# A helical minibinder against a CENP-V/GFA domain

Our target was a CENP-V/GFA domain-containing protein from Pontibacterium, possibly just one domain of it: MSQHSGRRYCGQCHCGNIKYQFETERVLDARNSRECQCEFCLMHRNLYQSDPDGKLVIDVGDAQQLNAYQFGHKTANFLICRNCGVMPVVTSEIDGQLYAVINVNCLQPRLVLAEGESVVPMVFSDEKVGPRLARRKKNWIADVTLTQNIGL

We started from this 75-residue minibinder: QRELSPAEEAAEIAAADRNYGRQMVEHLRRERRRRGPRAGLTASEELLLARGRENHADDPEIRALLAEFERELAQ

Folding the sequences together gives this model.
């Protein structure tokens, strides 16, 4: 039974080594992007969206060019391409299950944000680990597959 | 420093969830102020509002914020 309202959004880092396909019933709108106000995310100006009922497939063509960067509580992997420096996806493994948000700046085509429109600034600086993981379990994409080519 | 009891941990999780919901409602209010009081919601904003109701149904603070925002929409 096909779902005619389902949508597929594809994105990648600049060189294409890290690619994602995000399936969701939502129409993604640039104005619904969340911008985390922590220092790291502000340095990158990353904009995040997710759908807990959506599905995400992440494909890394050359695993040697993947930097799974961690900081702070080290509960998330910021998947950065070592070749081009772009970060398309953040993942978090919680109780054996993989959760994720996408960086919508990496979508092709990009979402349109008109001059004067704003995104959603989000502040999480006071969260301890437990509440942070609970928030991700509730709000992040919960059906995530990550495939890496390790050159075996 | 002391470990949190299960009740204290649950309270912190609820507070973090409330903070998420509050920030989403504040965003909707800010965008409406920017566009003017007669502007309707976009489809994505209607989705955020509906999700806020569902996700925070048991949180009286968020319910109050949503009710206040909904009254503003009706004007």
């Amino acid at each position: 039974m096909s779902q005619h309202s389902g949508r597929r959004y594809c994105g990648q880092c600049h060189c294409g080594n890290i690619k994602y396909q995000f399936e969701t019933e939502r129409v993604l709108d640039a104005r619904n992007s969340r911008e985390c106000q922590c220092e790291f995310c502000l340095m990158h100006r990353n904009l995040y969206q997710s759908d807990p009922d959506g599905k995400l497939v992440i494909d890394v063509g050359d695993a040697q060019q993947l930097n799974a960067y961690q900081f702070g509580h080290k509960t998330a992997n910021f998947l950065i391409c070592r070749n081009c420096g772009v970060m398309p996806v953040v993942t978090s493994e919680i109780d054996g299950q993989l959760y994720a948000v996408i960086n919508v700046n990496c979508l092709q085509p990009r979402l349109v944000l008109a001059e004067g429109e704003s995104v959603v600034p989000m502040v999480f600086s006071d969260e301890k680990v437990g509440p942070r993981l609970a928030r991700r379990k509730k709000n992040w994409i919960a059906d995530v597959t990550l495939t890496q080519n390790i050159g075996l | 420093q002391r470990e949190l009891s299960p009740a204290e941990e649950a309270a912190e999780i609820a507070a973090a969830d409330r903070n998420y919901g509050r920030q989403m409602v504040e965003h909707l209010r800010r965008e409406r102020r920017r566009r003017g009081p007669r502007a309707g919601l976009t489809a994505s904003e209607e989705l955020l509002l509906a999700r806020g109701r569902e996700n925070h149904a048991d949180d009286p603070e968020i319910r109050a914020l949503l009710a206040e925002f909904e009254r503003e929409l009706a004007q």

The site combined a helical stretch of the target, from G130 to N139, strand residues including R34 and M122, and loops bearing R26, D29, S118 and K128. Two binder helices lay against it. Nothing here was measured: the structures were predicted, and every effect on binding was a computed judgment of the modelled interface. Each mutant was built on, and compared with, the leading design at that point, which I'll call the baseline.

## Along helix 1

The first mutant combined E9->R and E12->F, and was predicted to bind much more weakly. Binder E9 had only grazed target G130, but E12 had formed a salt bridge with target K128. The mutant could not be docked with confidence. Removing acids and adding a positive charge near a lysine plausibly hurt, though we couldn't separate the substitutions.

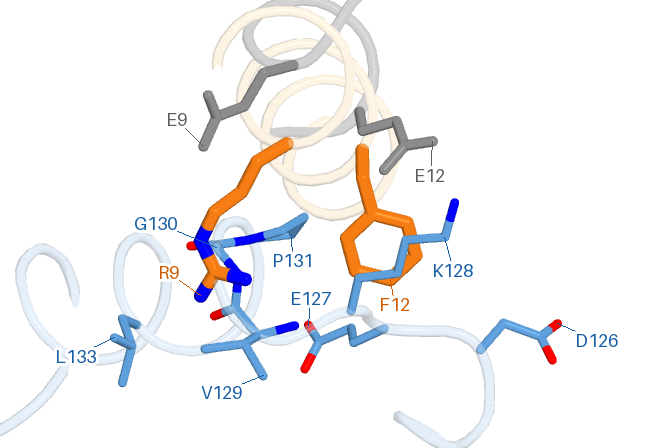
E9->R and E12->F overlaid on the earlier pose near target K128, G130 and P131, with old side chains gray, new ones orange and target residues blue. These views use one predicted model apiece and draw its polar contacts as dashes; some don't hold up in repeat predictions, and the text doesn't count them.

With Q23->N, predicted binding was weaker. The binder's glutamine had rested on target M122 and hydrogen-bonded to the backbone of V123. Asparagine carries the same amide one carbon closer in, perhaps an awkward fit, but no reliable pose emerged to show us.

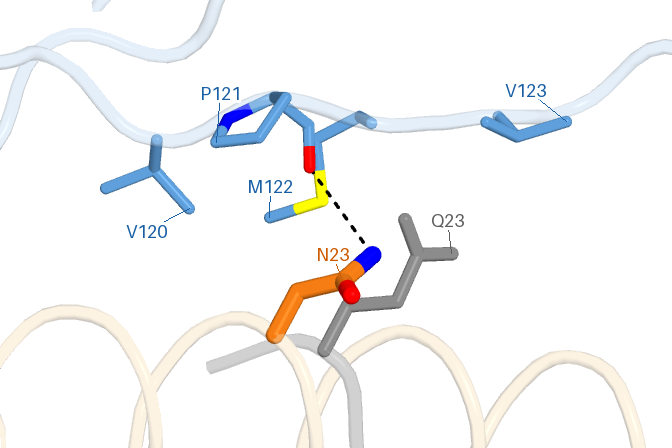
Q23->N beside target M122 and V123.

E31->M was also predicted to bind more weakly, with an uncertain placement. Binder E31 had hydrogen-bonded to target S118, a job that methionine's greasy side chain is poorly equipped for.

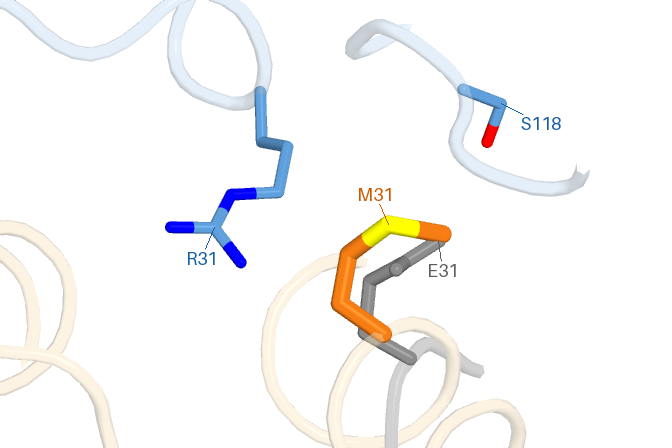
E31->M with target R31 and S118.

## Helix 2, the connecting loop and position 23

Next came N55->S, which was predicted to bind much more tightly. Binder N55 had leaned against target K138 and hydrogen-bonded to it through the backbone. Serine kept that bond and added one from its hydroxyl, while binder A16 lost touch with target E127. A smaller polar residue seemed to suit the lysine, and this became our baseline.

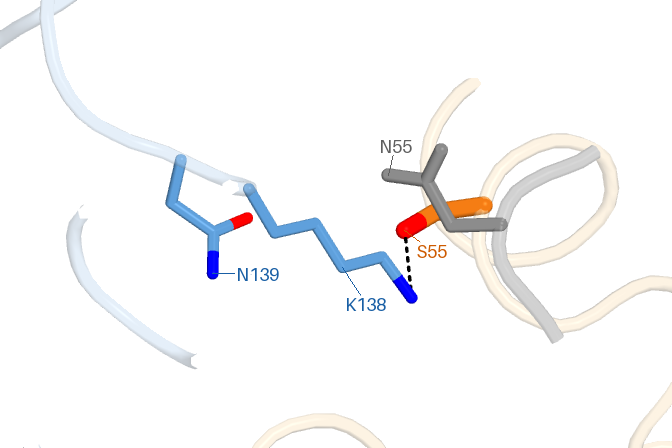
N55->S next to target K138 and N139.

Pairing R30->M with R51->H gave far weaker predicted binding. Binder R30 had just brushed target P121, and methionine made no lasting contact. Binder R51 had lain against target R26, which histidine scarcely reached. Despite their matching charges, arginines can stack, so losing that contact may have mattered, although either substitution could have been responsible.

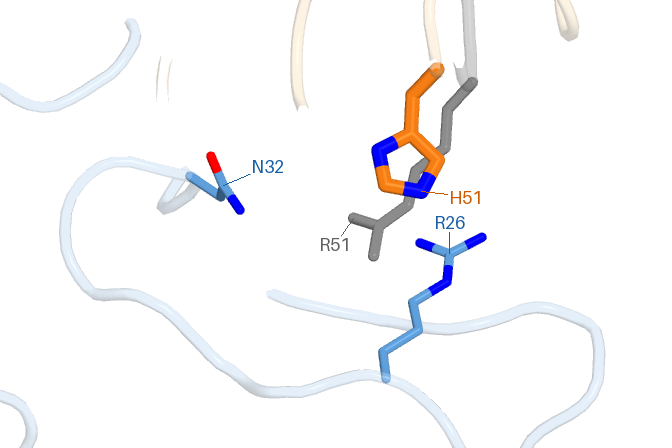
R51->H near target R26 and N32.

A39->S left predicted binding essentially unchanged. Neither residue at this binder loop position held a contact with the target, and we kept alanine.

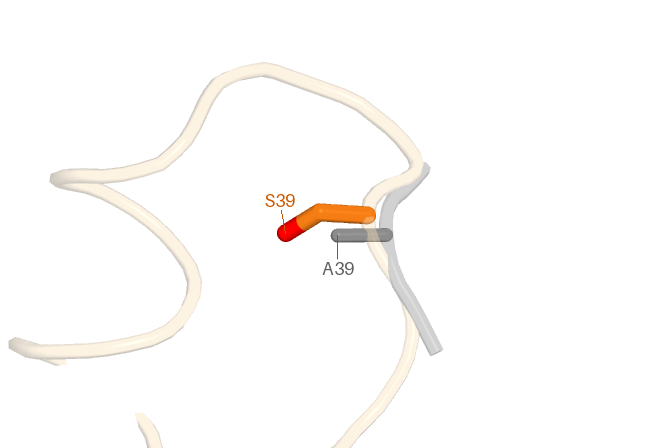
A39->S, with no target residue near enough to draw.

Q23->S was likewise predicted to bind about as tightly as the baseline. Serine still touched target M122 but gave up V123, hydrogen bond included. Binder H27, meanwhile, gained contact with target V119 and a hydrogen bond to the backbone of R31, perhaps compensating. So the shorter reach alone couldn't explain asparagine's earlier result, which came on a different baseline. Glutamine stayed.

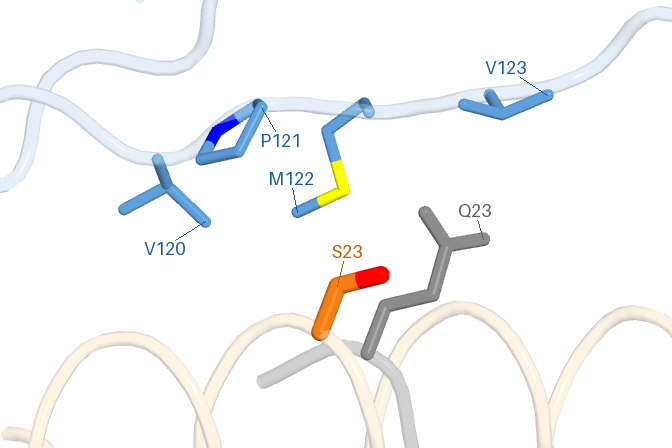
Q23->S beside target M122 and V123.

The R51->Y mutant was predicted to bind much more weakly. Tyrosine still lay against target R26, and the charge repulsion was gone, yet binder R34 lost its hydrogen bond to target S118 and binder L48 left target N32. Those same losses had been harmless with Q23->S, so the contacts didn't really explain this drop.

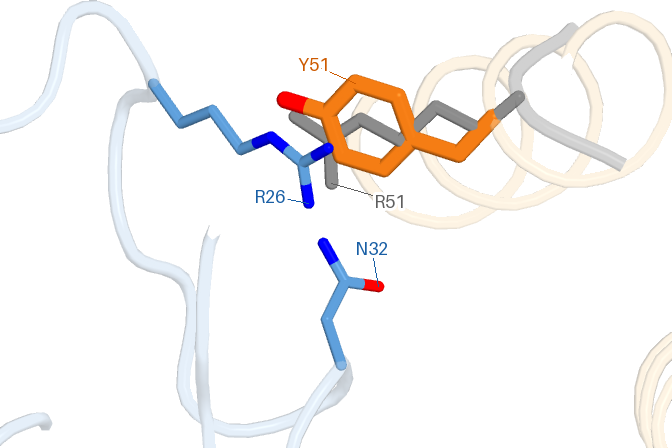
R51->Y near target R26 and N32.

## Around target D29, M122 and K128

With S44->K, the prediction was for much weaker binding. Binder S44 had sat against target D29, so you might have expected lysine to find a salt bridge. Instead, no dependable pose was found. The long side chain may have lacked room, or been repelled by target R31.

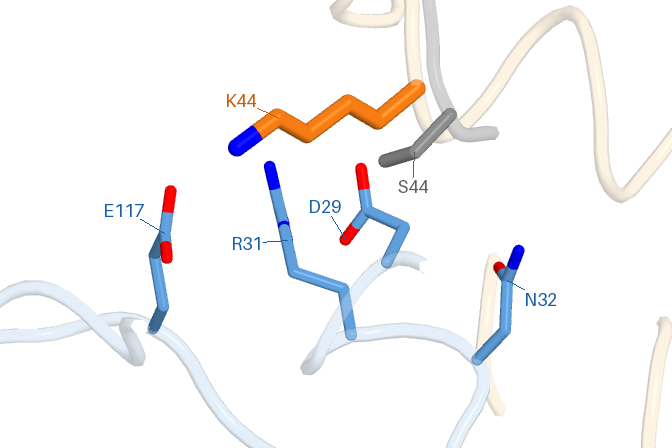
S44->K among target D29, R31 and N32.

Y20->F together with Q23->N was predicted to bind far more weakly, and the complex became uncertain. Binder Y20 had nestled among target R34, M122, F124, R135 and N139, hydrogen-bonding to R34. Phenylalanine kept the ring but removed the hydroxyl. That was a plausible cost, but Q23->N had already been unfavorable alone, so the hydroxyl's share remained unknown.

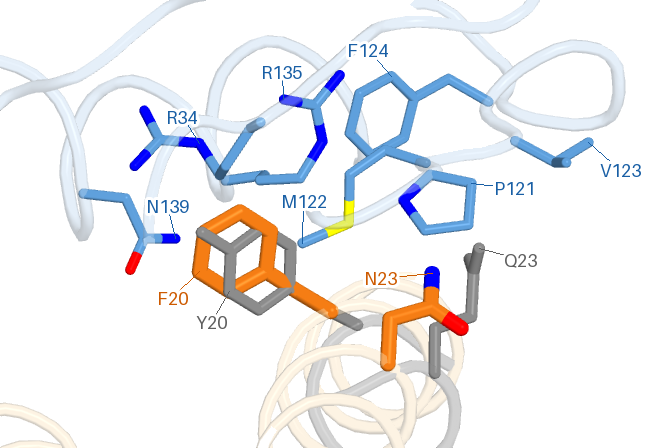
Y20->F and Q23->N with target R34, M122, V123, F124, R135 and N139.

For E12->Q with S44->E, predicted binding fell steeply. Glutamine at binder position 12 still touched target K128 but could not form the salt bridge. Glutamate at 44 reached target R26 and V27 while staying against D29, putting acid beside acid. Binder R35 also came close to target R31, positive beside positive. The electrostatics looked poorer in several places, so neither substitution could be singled out.

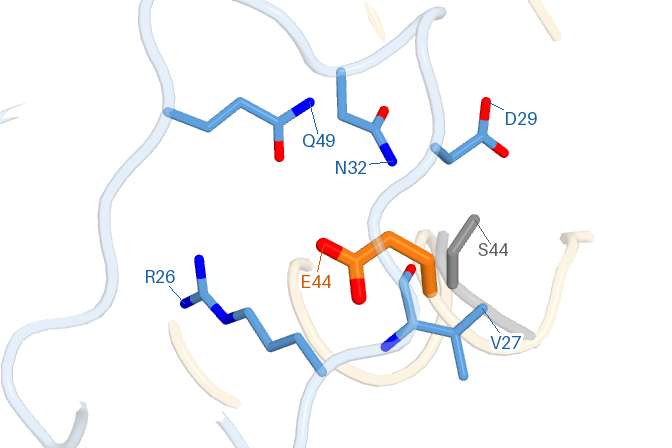
S44->E near target R26, V27 and D29, with the old binder overlaid on the new pose.

The combination of E12->Y and R51->L was predicted to bind much more weakly too. It removed both the acid facing target K128 and the arginine lying on target R26, and left no trustworthy pose. Largely hydrophobic replacements were probably a poor match for these charged patches.

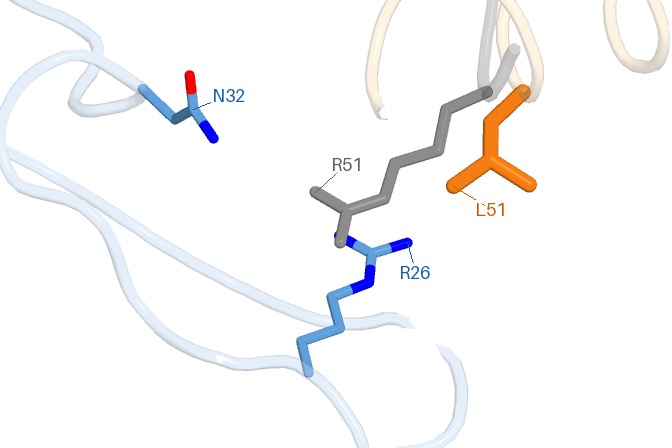
R51->L overlaid on the earlier pose, near target R26 and N32.

Then S44->A was predicted to bind more tightly. Alanine kept the contact with target D29, added one with R31, and hydrogen-bonded to N32 through its own backbone, although binder M24 slipped off target V120. With the lysine and glutamate results, this suggested a close approach best served by a small, uncharged side chain. Alanine also favors helix formation. We carried it forward in the new baseline.

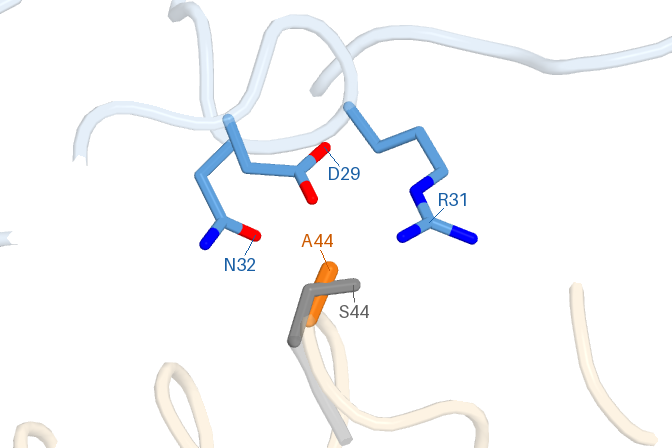
S44->A among target D29, R31 and N32.

## The rim of the interface and the target's helix

E31->Q with L48->V was predicted to bind far more weakly. Glutamine preserved the hydrogen bond to target S118, and valine, like leucine before it, only skimmed target N32. Elsewhere, binder A44 lost target R31, and binder Q23 no longer nestled against V123. The direct contacts explained little. The missing negative charge or valine's poorer fit in a helix might have contributed.

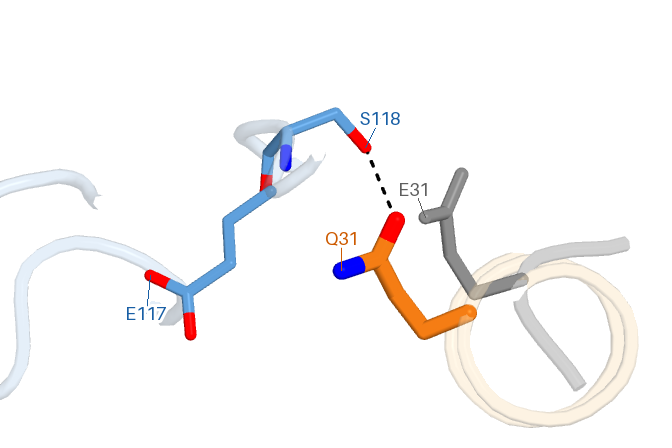
E31->Q beside target E117 and S118.

A7->E made no appreciable difference to predicted binding. This binder position stayed clear of the target with either side chain, and the baseline stood.

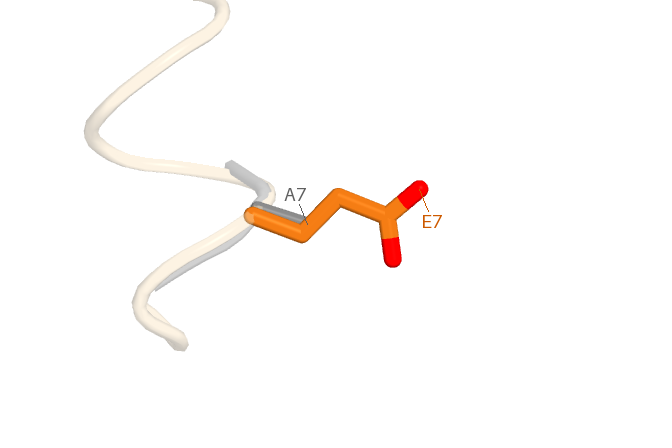
A7->E, with no target residue within drawing range.

The mutant carrying L49->Y and G52->V was predicted to bind more tightly. Neither binder position held a contact with the target, before or after. Binder M24 gained contact with target R34, while binder S55 lost its side-chain hydrogen bond to K138, so that bond was apparently dispensable. Replacing a flexible glycine and adding bulk may have steadied helix 2, but that was an inference, and neither substitution was tested alone. Both entered the baseline.

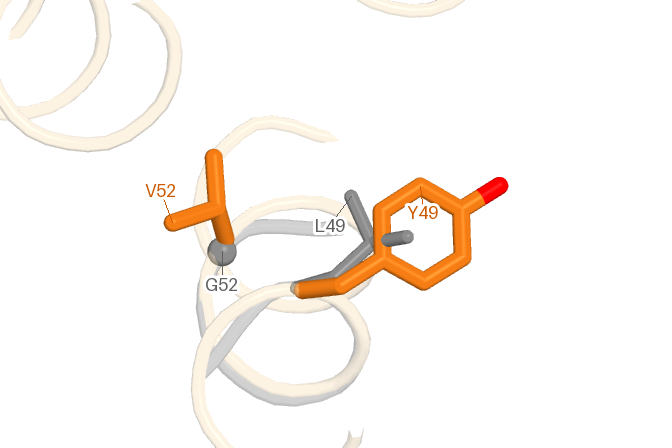
L49->Y and G52->V, with no target residue close enough to appear.

With D17->F, the binder was predicted to bind more weakly. Binder D17 had formed a salt bridge with target K138. Phenylalanine spread across target A134, R135 and K138, but the broader contact apparently didn't repay the lost charge pairing.

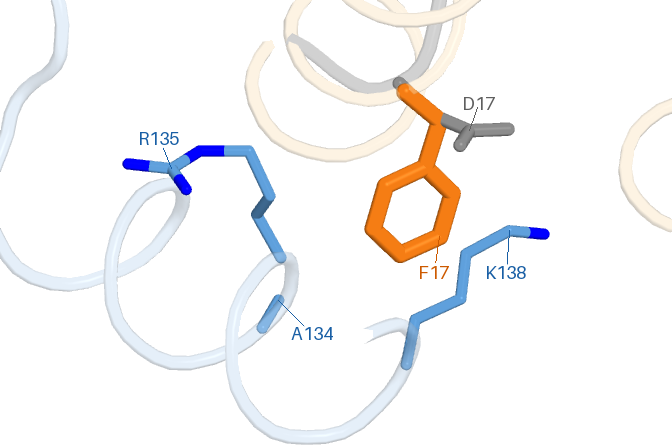
D17->F against target A134, R135 and K138.

## What this target wants

The best design carried S44->A, L49->Y, G52->V and N55->S. It had a confidently modelled interface and was predicted to bind much more tightly than the starting binder.

Here is its sequence: QRELSPAEEAAEIAAADRNYGRQMVEHLRRERRRRGPRAGLTAAEELLYARVRESHADDPEIRALLAEFERELAQ

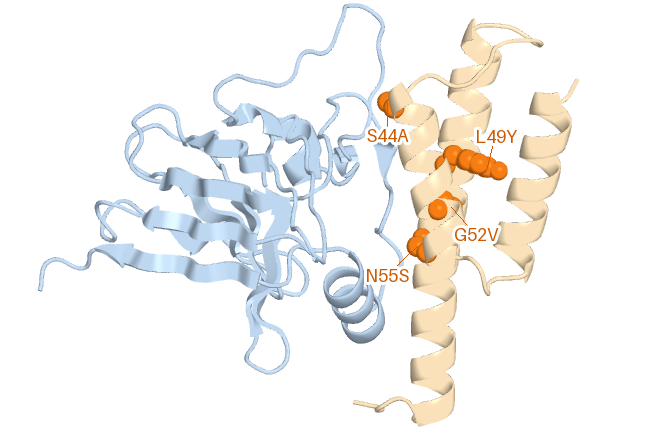
The whole final complex, with the target pale blue, the binder pale orange and side chains that differ from the start as orange spheres.

On helix 1, the predictions favored acids facing the target's lysines: binder D17 for K138 and, less certainly because it was never changed alone, E12 for K128. Between them, binder I13 and A16 met target P131, though neither was varied. The modelled center was binder Y20, with its ring beside target M122 and F124 and its hydroxyl on R34, supported by binder M24 and H27 over target V120. Position 23 accepted glutamine or serine, and glutamate remained the preferred partner at 31 for target S118.

On helix 2, the predictions favored small side chains where the binder met the target: alanine at 44 against D29, and serine at 55 beside K138. They also favored keeping binder R51 against target R26, despite the shared charge, and the tyrosine and valine pair at 49 and 52, away from the direct contacts.

What they argued against was a long, charged residue at 44, asparagine at 23, and trading the interface's charged side chains for hydrophobic ones, even when the replacement touched more of the target.